# Reading an Antibody Interface on a Predicted Nucleotidyltransferase

An arginine offers its positive charge from a helix of our target, a predicted nucleotidyltransferase. Around it lie glutamates, hydrophobic side chains and a strand with backbone groups free to pair. What should an antibody bring to such a surface? Every structure and outcome here is computed, and none is measured.

Target: MSRIEQLNRELTRIVEVLIKEYQPEKIILFGSLATNQINEWSDIDLIVIKDTDKSFYERLEEVVKLAKPTIGTNIIVYIPKEIEEIKESMFYVEEILKKGKVIYERSKTMA

Starting antibody Fv: VH: QVQLQESGPGLVKPSQTLSLTCSFSGFSGTYSYREVGWIRQPSGKGLEWLAYINIVFPNVYNPSLKSRLTISKDTSKNQVSLKITSVTAADTAVYFCARTEHFAYAYWGQGTLVTVSS VL: DIQMTQSTSSLSASVGDRVTITCRASQRIDNDLAWYQQKPGKAVKLLIYYASRLQSGVPSRFSGSGSGTDYTLTISSLQQEDFATYFCQQHYSDIRTFGQGTKLEIK

Co-folded model of the target and the binder:
Amino acid sequence: MSRIEQLNRELTRIVEVLIKEYQPEKIILFGSLATNQINEWSDIDLIVIKDTDKSFYERLEEVVKLAKPTIGTNIIVYIPKEIEEIKESMFYVEEILKKGKVIYERSKTMA
Amino acid sequence: QVQLQESGPGLVKPSQTLSLTCSFSGFSGTYSYREVGWIRQPSGKGLEWLAYINIVFPNVYNPSLKSRLTISKDTSKNQVSLKITSVTAADTAVYFCARTEHFAYAYWGQGTLVTVSS
Amino acid sequence: DIQMTQSTSSLSASVGDRVTITCRASQRIDNDLAWYQQKPGKAVKLLIYYASRLQSGVPSRFSGSGSGTDYTLTISSLQQEDFATYFCQQHYSDIRTFGQGTKLEIK
């Protein structure tokens, strides 16, 4: 099985588990997968947006426990308030807005 | 309600390019990591997978037709298109689009018949 | 390419019968196998994913089993609406392949 096939299977598995068990508002892919710079050492890099009262580290622990990654995977969980605080930062603009790919977004309530 | 619908020309002359469009709606969100694939079925025959696309990974094509196939996505219209160049009578078939769930094609269109004839 | 073989192209059965349809892969596919039902004039319908998982809305008389290279679809008590063509399909490889199909006919 090629590295691309391995990454596709693992990314899909993690995203499906998070959609079902964590129920985030949005999942954004960033890093080498988002920019088509895929190689043998590529990691899965995810931003998960979830409205929750949990602390930053509690959120990370929860998603890692659910996802149980088998390939190098970096997950950052932001709440919507935190996104508003960082949305003009160099990291967010350059790595997330410009280079990232939204791979899941929950439908908003119908009018 | 999830819906996929194929749109195609009905009749195409040999050597021309066959163009198909898949429109999809009714999903409970944006699921860009999921694949959209094209499958065809000649009359009285089995299903032949042609290609798939998603946003993250490279397009994949059936090797027996690879040089003639192009799959593409119009993100602004929730549409996926397939082109098959240099068609012959062997390309006469019903063409389906489908979208995955758990890597299986969980949602299918009804199919559109394309006939290649002089 | 991973070849998927359904050795039986046509099968005759009566309502109430237990029916088994087989599918063999040319290599191991780690249960990355789906079963589909096709009736004339209707959309193709997913029945089973990951070899044994029942798709939502599919009657419990359908079940899937197998591992490695050998997979089966079972209909425990055949009903009138189950007369159709059944296809297996692997998604272990990026190059997806279908079996040839097994047509289930009324006896």
């Amino acid at each position: 099985m090629s590295r691309i096939e391995q990454l596709n299977r693992e990314l899909t598995r993690i995203v499906e588990v998070l959609i079902k068990e964590y129920q985030p508002e949005k999942i954004i892919l960033f890093g080498s997968l988002a920019t088509n710079q895929i190689n043998e050492w590529s990691d899965i890099d995810l931003i998960v947006i979830k409205d929750t009262d949990k602390s930053f580290y509690e959120r990370l622990e929860e998603v890692v426990k659910l996802a149980k990654p088998t390939i190098g995977t970096n997950i950052i969980v932001y709440i919507p308030k935190e996104i508003e605080e960082i949305k003009e930062s160099m990291f967010y603009v350059e790595e997330i807005l410009k280079k990232g790919k939204v791979i899941y977004e929950r439908s908003k309530t119908m009018a | 309600q999830v819906q996929l619908q194929e749109s195609g020309p009905g009749l195409v002359k040999p050597s021309q390019t066959l163009s198909l469009t898949c429109s999809f709606s009714g999903f409970s969100g944006t699921y860009s990591y999921r694949e959209v694939g094209w499958i065809r079925q000649p009359s009285g025959k089995g299903l032949e997978w042609l290609a798939y696309i998603n946003i993250v990974f490279p397009n994949v094509y059936n090797p027996s037709l690879k040089s003639r196939l192009t799959i593409s996505k119009d993100t602004s219209k929730n549409q996926v298109s397939l082109k098959i160049t240099s068609v012959t009578a062997a390309d006469t078939a019903v063409y389906f689009c489908a979208r995955t769930e758990h890597f299986a094609y969980a949602y299918w269109g009804q199919g559109t018949l394309v006939t290649v004839s002089s | 390419d991973i070849q998927m073989t359904q050795s039986t192209s046509s099968l005759s059965a009566s309502v109430g019968d237990r029916v088994t349809i087989t599918c063999r892969a040319s290599q191991r596919i780690d249960n990355d196998l789906a079963w589909y039902q096709q009736k004339p004039g209707k959309a193709v319908k997913l029945l089973i994913y990951y070899a044994s998982r029942l798709q939502s809305g599919v009657p419990s008389r359908f079940s899937g089993s197998g591992s490695g290279t050998d997979y089966t679809l079972t209909i425990s008590s055949l009903q009138q609406e189950d007369f159709a063509t059944y296809f297996c399909q692997q998604h272990y490889s990026d190059i997806r392949t279908f079996g040839q199909g097994t047509k289930l006919e009324i006896k």

Numbering runs sequentially along each chain. Antibody residues are marked heavy or light, and unmarked residues belong to the target. Each round mutates the parent sequence, the best design so far.

## Round 1

Heavy S28 pairs with the S107 backbone, heavy Y33 lies against T12, V15, I19 and I103 while hydrogen-bonding to E16, and heavy R34 forms a salt bridge with E16. What follows from heavy S28I, Y33H and R34H?

Prediction: Binding is expected to weaken greatly, and no reliable pose emerges. Histidine, shorter and mostly neutral, may serve E16 poorly here.

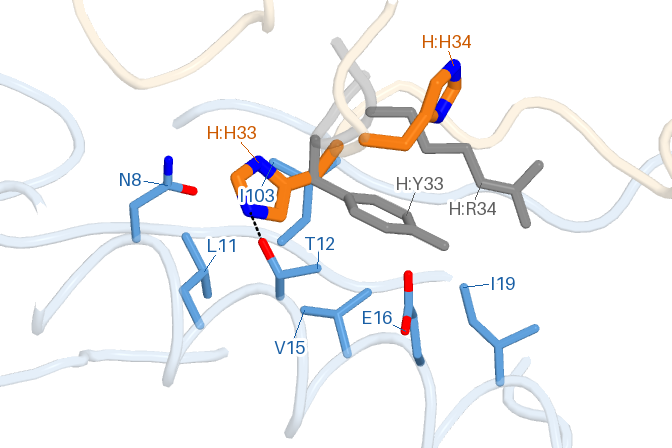
Heavy Y33H and R34H near T12, E16 and I103, with old side chains gray, new ones orange and target residues blue. Dashes in these pictures mark polar contacts in a single prediction; a bond that most other predictions lack is treated as absent in the text.

## Round 2

Heavy V56 rests on L11 and L29, and heavy F103 on N8, R9 and T12. How do heavy V56I and F103N fare?

Prediction: The pair is predicted to weaken binding. Isoleucine adds I103, but asparagine keeps only T12. Losing the ring's broad surface may outweigh the contacts gained.

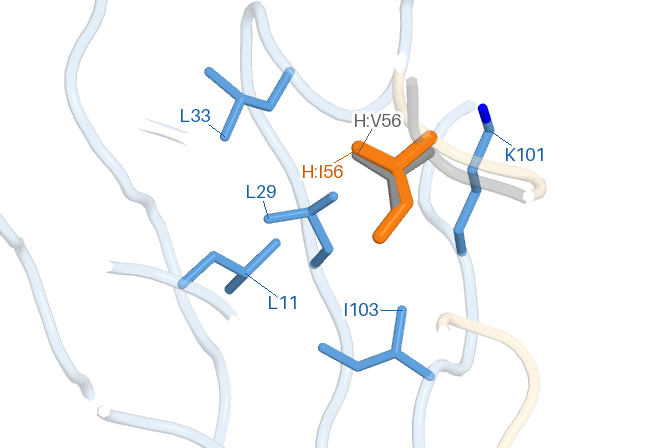
Heavy V56I near L11, L29 and I103.

## Round 3

Heavy T30 pairs backbone to backbone with E105, and light Y92 touches M1. What about heavy T30H with light Y92L?

Prediction: These mutations are expected to reduce affinity sharply, leaving the pose uncertain. Threonine favors extended backbones, so replacing it may disturb the strand pairing.

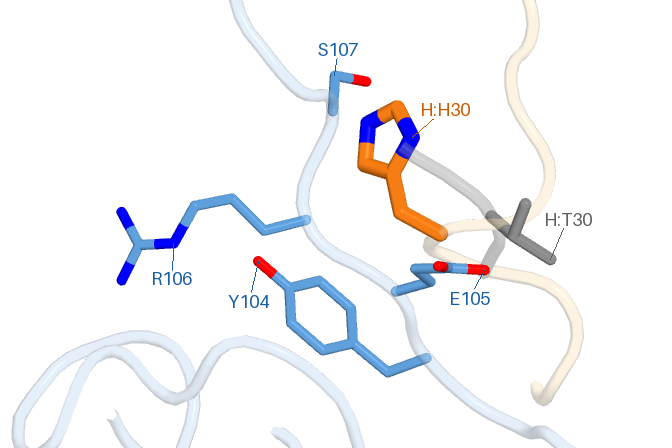
Heavy T30H beside Y104, E105 and R106.

## Round 4

Heavy N54 grazes N8, while light D32 forms a salt bridge with the helix arginine, R9. What do heavy N54I and light D32Y do?

Prediction: They are predicted to weaken binding greatly. The complex cannot be placed reliably, but removing the charge opposite R9 is a plausible cost.

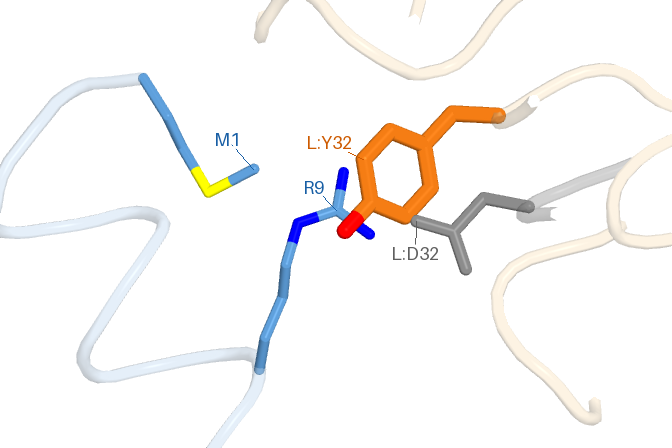
Light D32Y with M1 and R9.

## Round 5

Heavy T30 holds the E105 backbone, and light S93 only brushes E5. Where do heavy T30I and light S93N lead?

Prediction: Expected affinity falls steeply, with no dependable pose. Isoleucine is branched like threonine, so threonine's small size or hydroxyl may matter, though the light mutation could also be responsible.

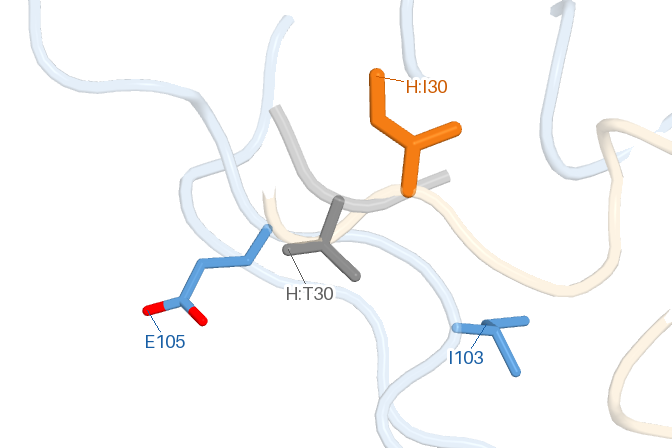
Heavy T30I near I103 and E105.

## Round 6

Heavy Y33 spans the helix and I103. Light D94 touches E5 and bonds to it through the backbone, despite their like charges. How does heavy Y33H with light D94A compare?

Prediction: It is predicted to weaken binding severely, and the pose is unresolved. Any relief of repulsion apparently fails to cover the losses.

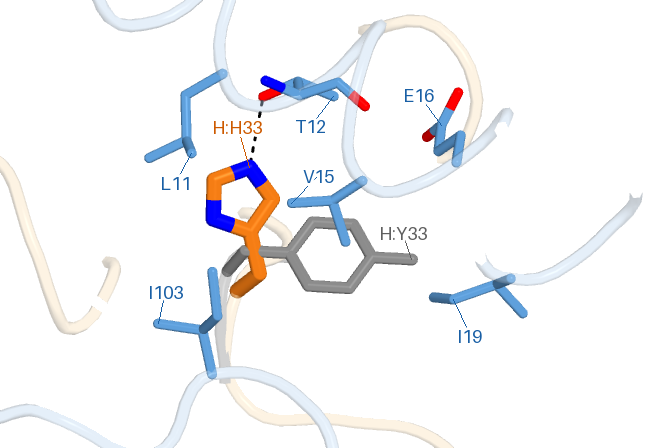
Heavy Y33H among V15, E16 and I19.

## Round 7

The rings of heavy Y33 and heavy F103 both lean on the helix, sharing T12. What happens with heavy Y33R and F103L?

Prediction: The change is expected to reduce affinity greatly. No trustworthy pose remains, perhaps because both aromatic surfaces go at once.

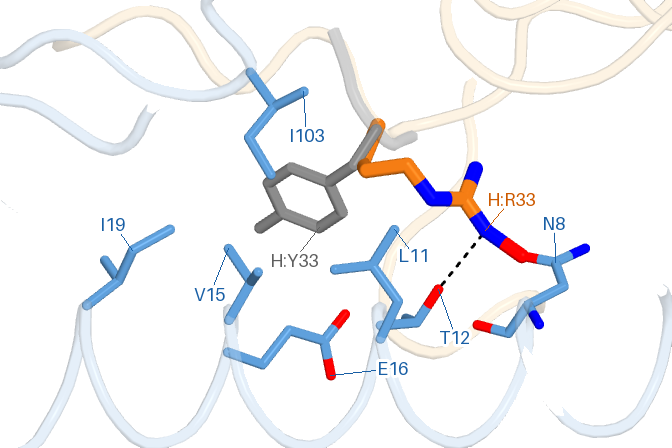
Heavy Y33R near T12, E16 and I103.

## Round 8

Heavy S32 pairs with I103, heavy N54 skims N8, and heavy F103 covers N8, R9 and T12. What comes of heavy S32Y, N54L and F103T?

Prediction: Much weaker binding is predicted, without a settled pose. Crowding at the strand or lost helix packing could each contribute.

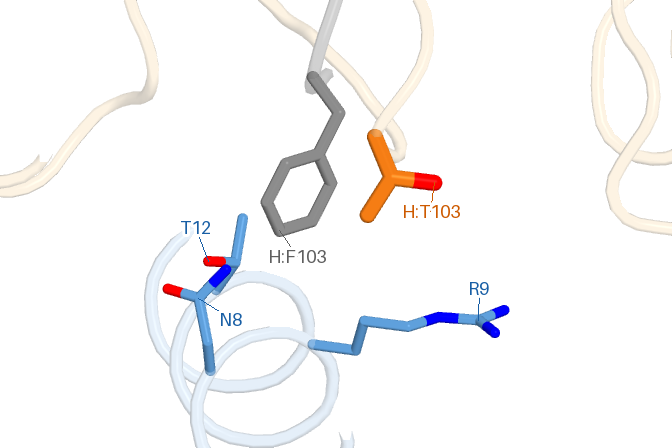
Heavy F103T with N8, R9 and T12.

## Round 9

Heavy S28 pairs with S107, while heavy I55 meets K101 through packing and a backbone hydrogen bond. What do heavy S28T and I55T bring?

Prediction: Expected affinity is about unchanged, so the starting design remains the parent sequence. Heavy T28 only grazes S107, and heavy T55 keeps the bond without the packing. A new hydrogen bond from heavy S32 to the V102 backbone may compensate.

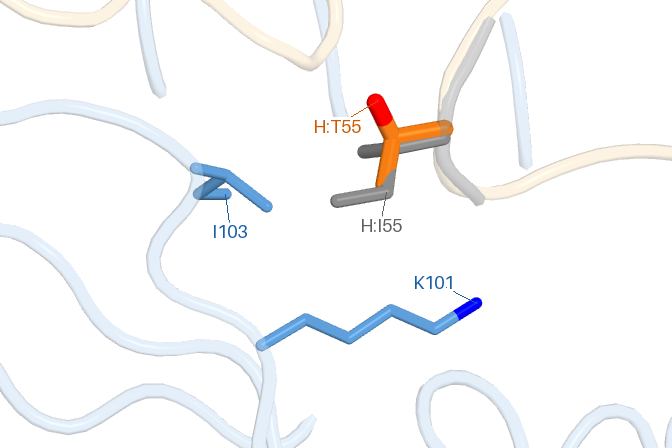
Heavy I55T beside K101 and I103.

## Round 10

Heavy H102 scarcely reaches E16, and light H91 has no steady target contact. How do heavy H102S and light H91Y fare?

Prediction: They are predicted to strengthen binding, and both enter the parent sequence. Heavy S102 hydrogen-bonds to E16 through backbone and side chain, while light Y91 and Y92 gain backbone bonds to R9. These gains seem to outweigh the loss of the heavy Y33 hydrogen bond and heavy R34 salt bridge to E16.

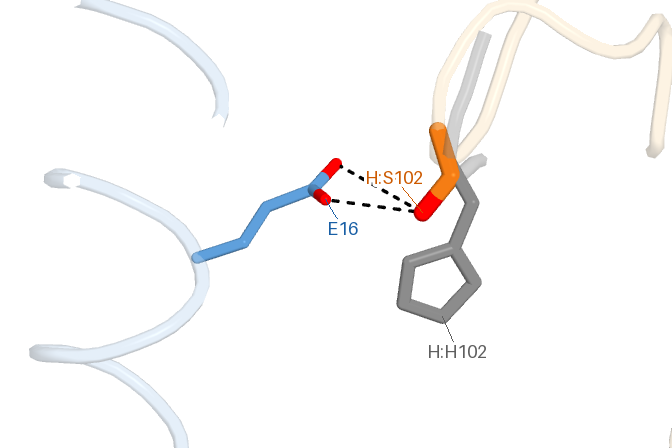
Heavy H102S with E16.

## Round 11

Heavy Y33 still covers T12, V15, E16, I19 and I103, but heavy R34 now lacks a steady partner. What follows from heavy Y33N and R34A?

Prediction: This pair is expected to enhance affinity and is carried forward. Heavy N33 touches only I103, and heavy A34 makes no steady contact. Heavy Y31 leaves Y104 and gains V15 and E16, possibly taking over the missing ring's job.

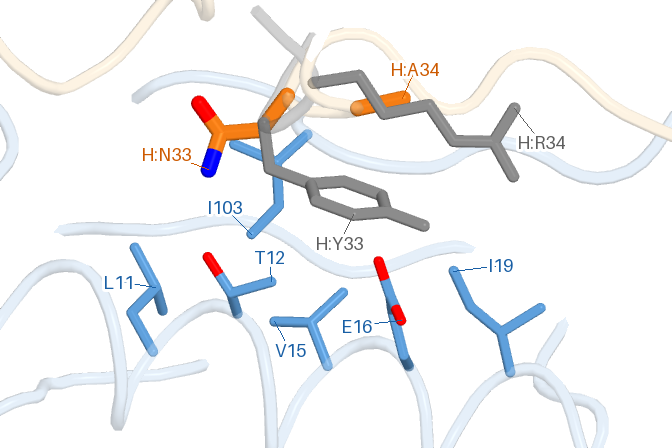
Heavy Y33N and R34A near V15, E16 and I103.

## Round 12

Heavy F27 brushes S107, and heavy T30 pairs with E105. What about heavy F27M and T30W?

Prediction: Predicted binding weakens greatly. Methionine makes no steady contact, while tryptophan loses the backbone bond and merely skims I103, Y104 and E105. Its bulk may prevent close pairing.

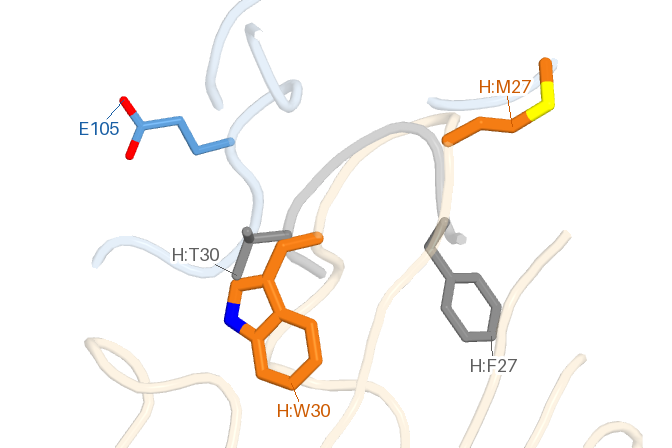
Heavy T30W and F27M with E105.

## Round 13

Heavy T30 bonds to E105, heavy V56 meets L11 and L29, and heavy F103 now covers R9, T12 and R13. Where do heavy T30Y, V56I and F103D lead?

Prediction: They are expected to reduce affinity sharply. Tyrosine keeps E105 and adds K108 and M110, and isoleucine adds L33 and K101. Yet aspartate hardly reaches the helix, and packing on I103 and a bond to S107 are lost. Those losses probably dominate.

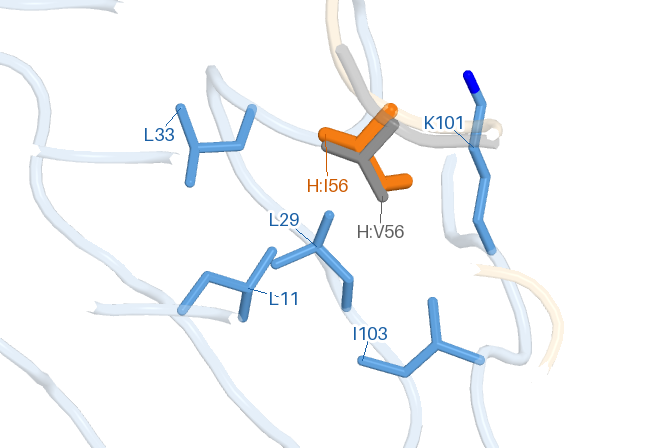
Heavy V56I among L11, L29, L33 and K101.

## Round 14

With heavy T30 on the E105 backbone and heavy V56 against L11 and L29, what do heavy T30W and V56Y do?

Prediction: They are predicted to weaken binding severely, and no convincing pose appears. Both sites may be too tight for large rings.

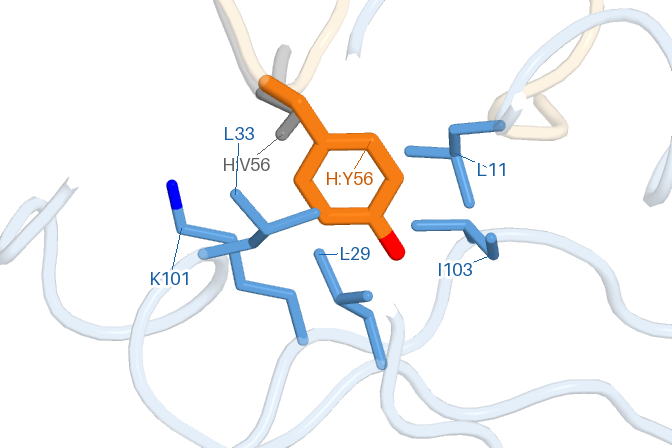
Heavy V56Y laid onto the parent's pose, near L11, L29 and L33.

## Round 15

Heavy S28 bonds to S107 and touches M110, heavy I55 bonds to K101, and heavy N59 has no steady contact. How do heavy S28P, I55T and N59A compare?

Prediction: The trio is expected to enhance affinity and joins the parent sequence. Proline keeps the S107 pairing, threonine grazes K101, and alanine finds no partner. Heavy S32 and N54 gain hydrogen bonds to V102 and N8 respectively, and heavy V56 reaches L33. Proline may steady the loop, although its effect is not isolated.

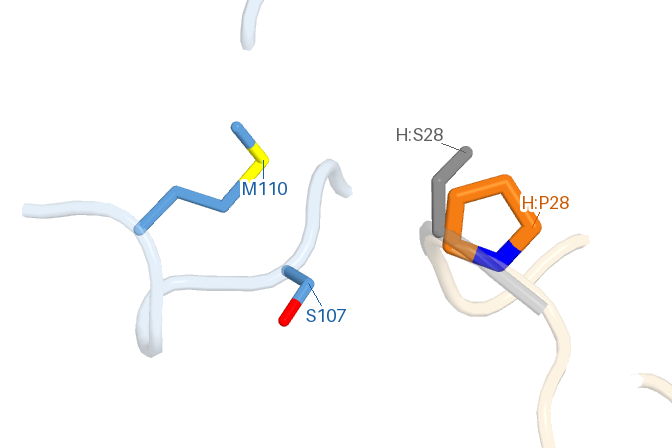
Heavy S28P beside S107 and M110.

## Round 16

Heavy Y31 covers V15, E16 and I19, heavy N33 touches I103, and heavy F57 nestles among I4, L7, N8, L11, L33 and I38. What comes of heavy Y31D, N33D and F57L?

Prediction: Expected affinity drops steeply, and the pose is uncertain. The new carboxylates may repel E16, while leucine may underfill the hydrophobic patch.

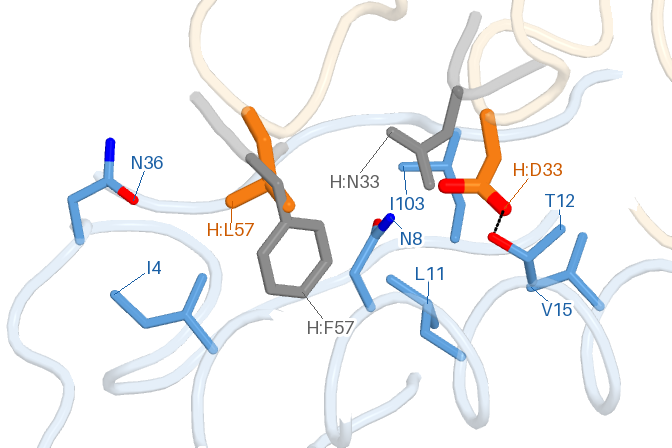
Heavy F57L and N33D near I4, L11, V15 and I103.

## Round 17

Heavy F57 occupies that same patch, and light Y91 makes a backbone bond to R9. What happens with heavy F57R and light Y91G?

Prediction: These mutations are predicted to weaken binding greatly, with no reliable pose. Burying a charge among hydrophobic residues is probably costly, and glycine may loosen the light loop.

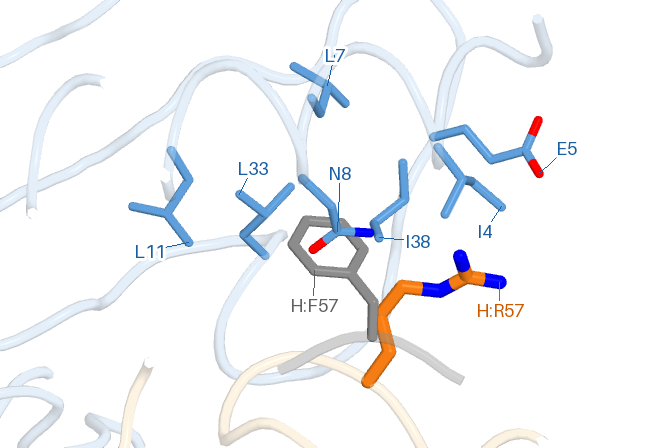
Heavy F57R among L7, L11, L33 and I38.

## Round 18

Heavy T55 lightly touches K101, and light Y91 bonds to R9. How do heavy T55S and light Y91W fare?

Prediction: They are predicted to strengthen binding, and both are kept. Serine restores the backbone bond to K101 and tryptophan retains the one to R9, though heavy V56 loses L33. The smaller serine may ease the backbone's approach, but either mutation could carry the gain.

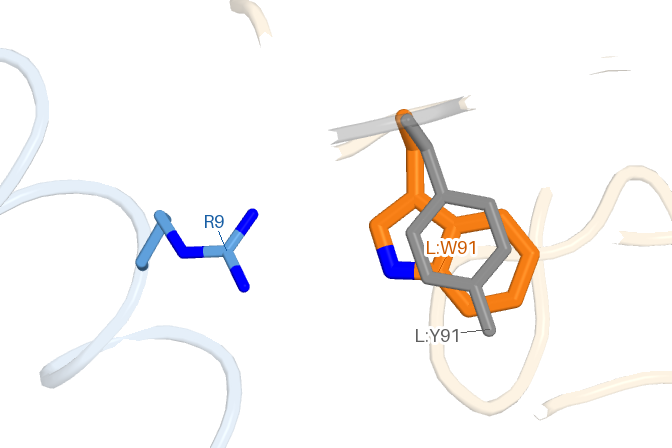
Light Y91W with R9.

## What the target wants

The best design comes from round 18 and is predicted to bind far more strongly than the start. It carries heavy S28P, Y33N, R34A, I55S, N59A and H102S, with light H91W.

Final antibody Fv: VH: QVQLQESGPGLVKPSQTLSLTCSFSGFPGTYSNAEVGWIRQPSGKGLEWLAYINSVFPAVYNPSLKSRLTISKDTSKNQVSLKITSVTAADTAVYFCARTESFAYAYWGQGTLVTVSS VL: DIQMTQSTSSLSASVGDRVTITCRASQRIDNDLAWYQQKPGKAVKLLIYYASRLQSGVPSRFSGSGSGTDYTLTISSLQQEDFATYFCQQWYSDIRTFGQGTKLEIK

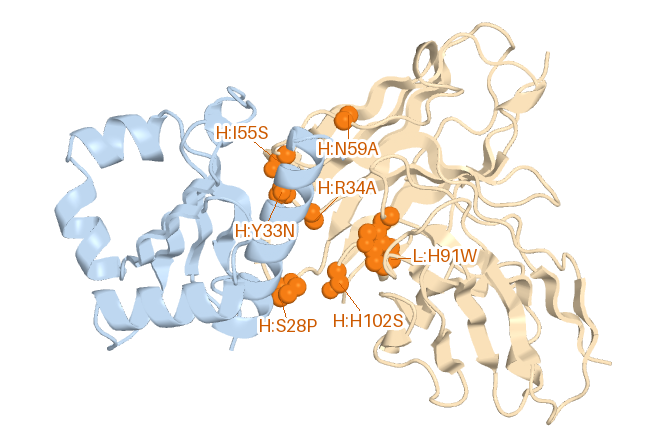
The whole final complex, with the target pale blue, the antibody pale orange and side chains that differ from the start as orange spheres.

Along the target's strand and adjoining loop, the predictions favor backbone hydrogen bonds from compact residues: heavy P28 to S107, heavy T30 to E105, heavy S32 to I103 and heavy S55 to K101. At the hydrophobic patch around L11, they favor the small, branched heavy V56 beside aromatic heavy F57.

On the helix, they favor rings at heavy Y31 and F103, small polar heavy S102 at E16, and hydrogen bonds from heavy Y52 and N54 to N8. R9 takes a salt bridge from light D32 and a backbone bond from aromatic light W91.

Because mutations always come in groups, each preference is an inference. With that caution, the predictions argue against enlarging heavy T30 or V56, stripping the rings from heavy F57 or F103, making heavy N54 hydrophobic, removing the charge of light D32, or placing acids near E16.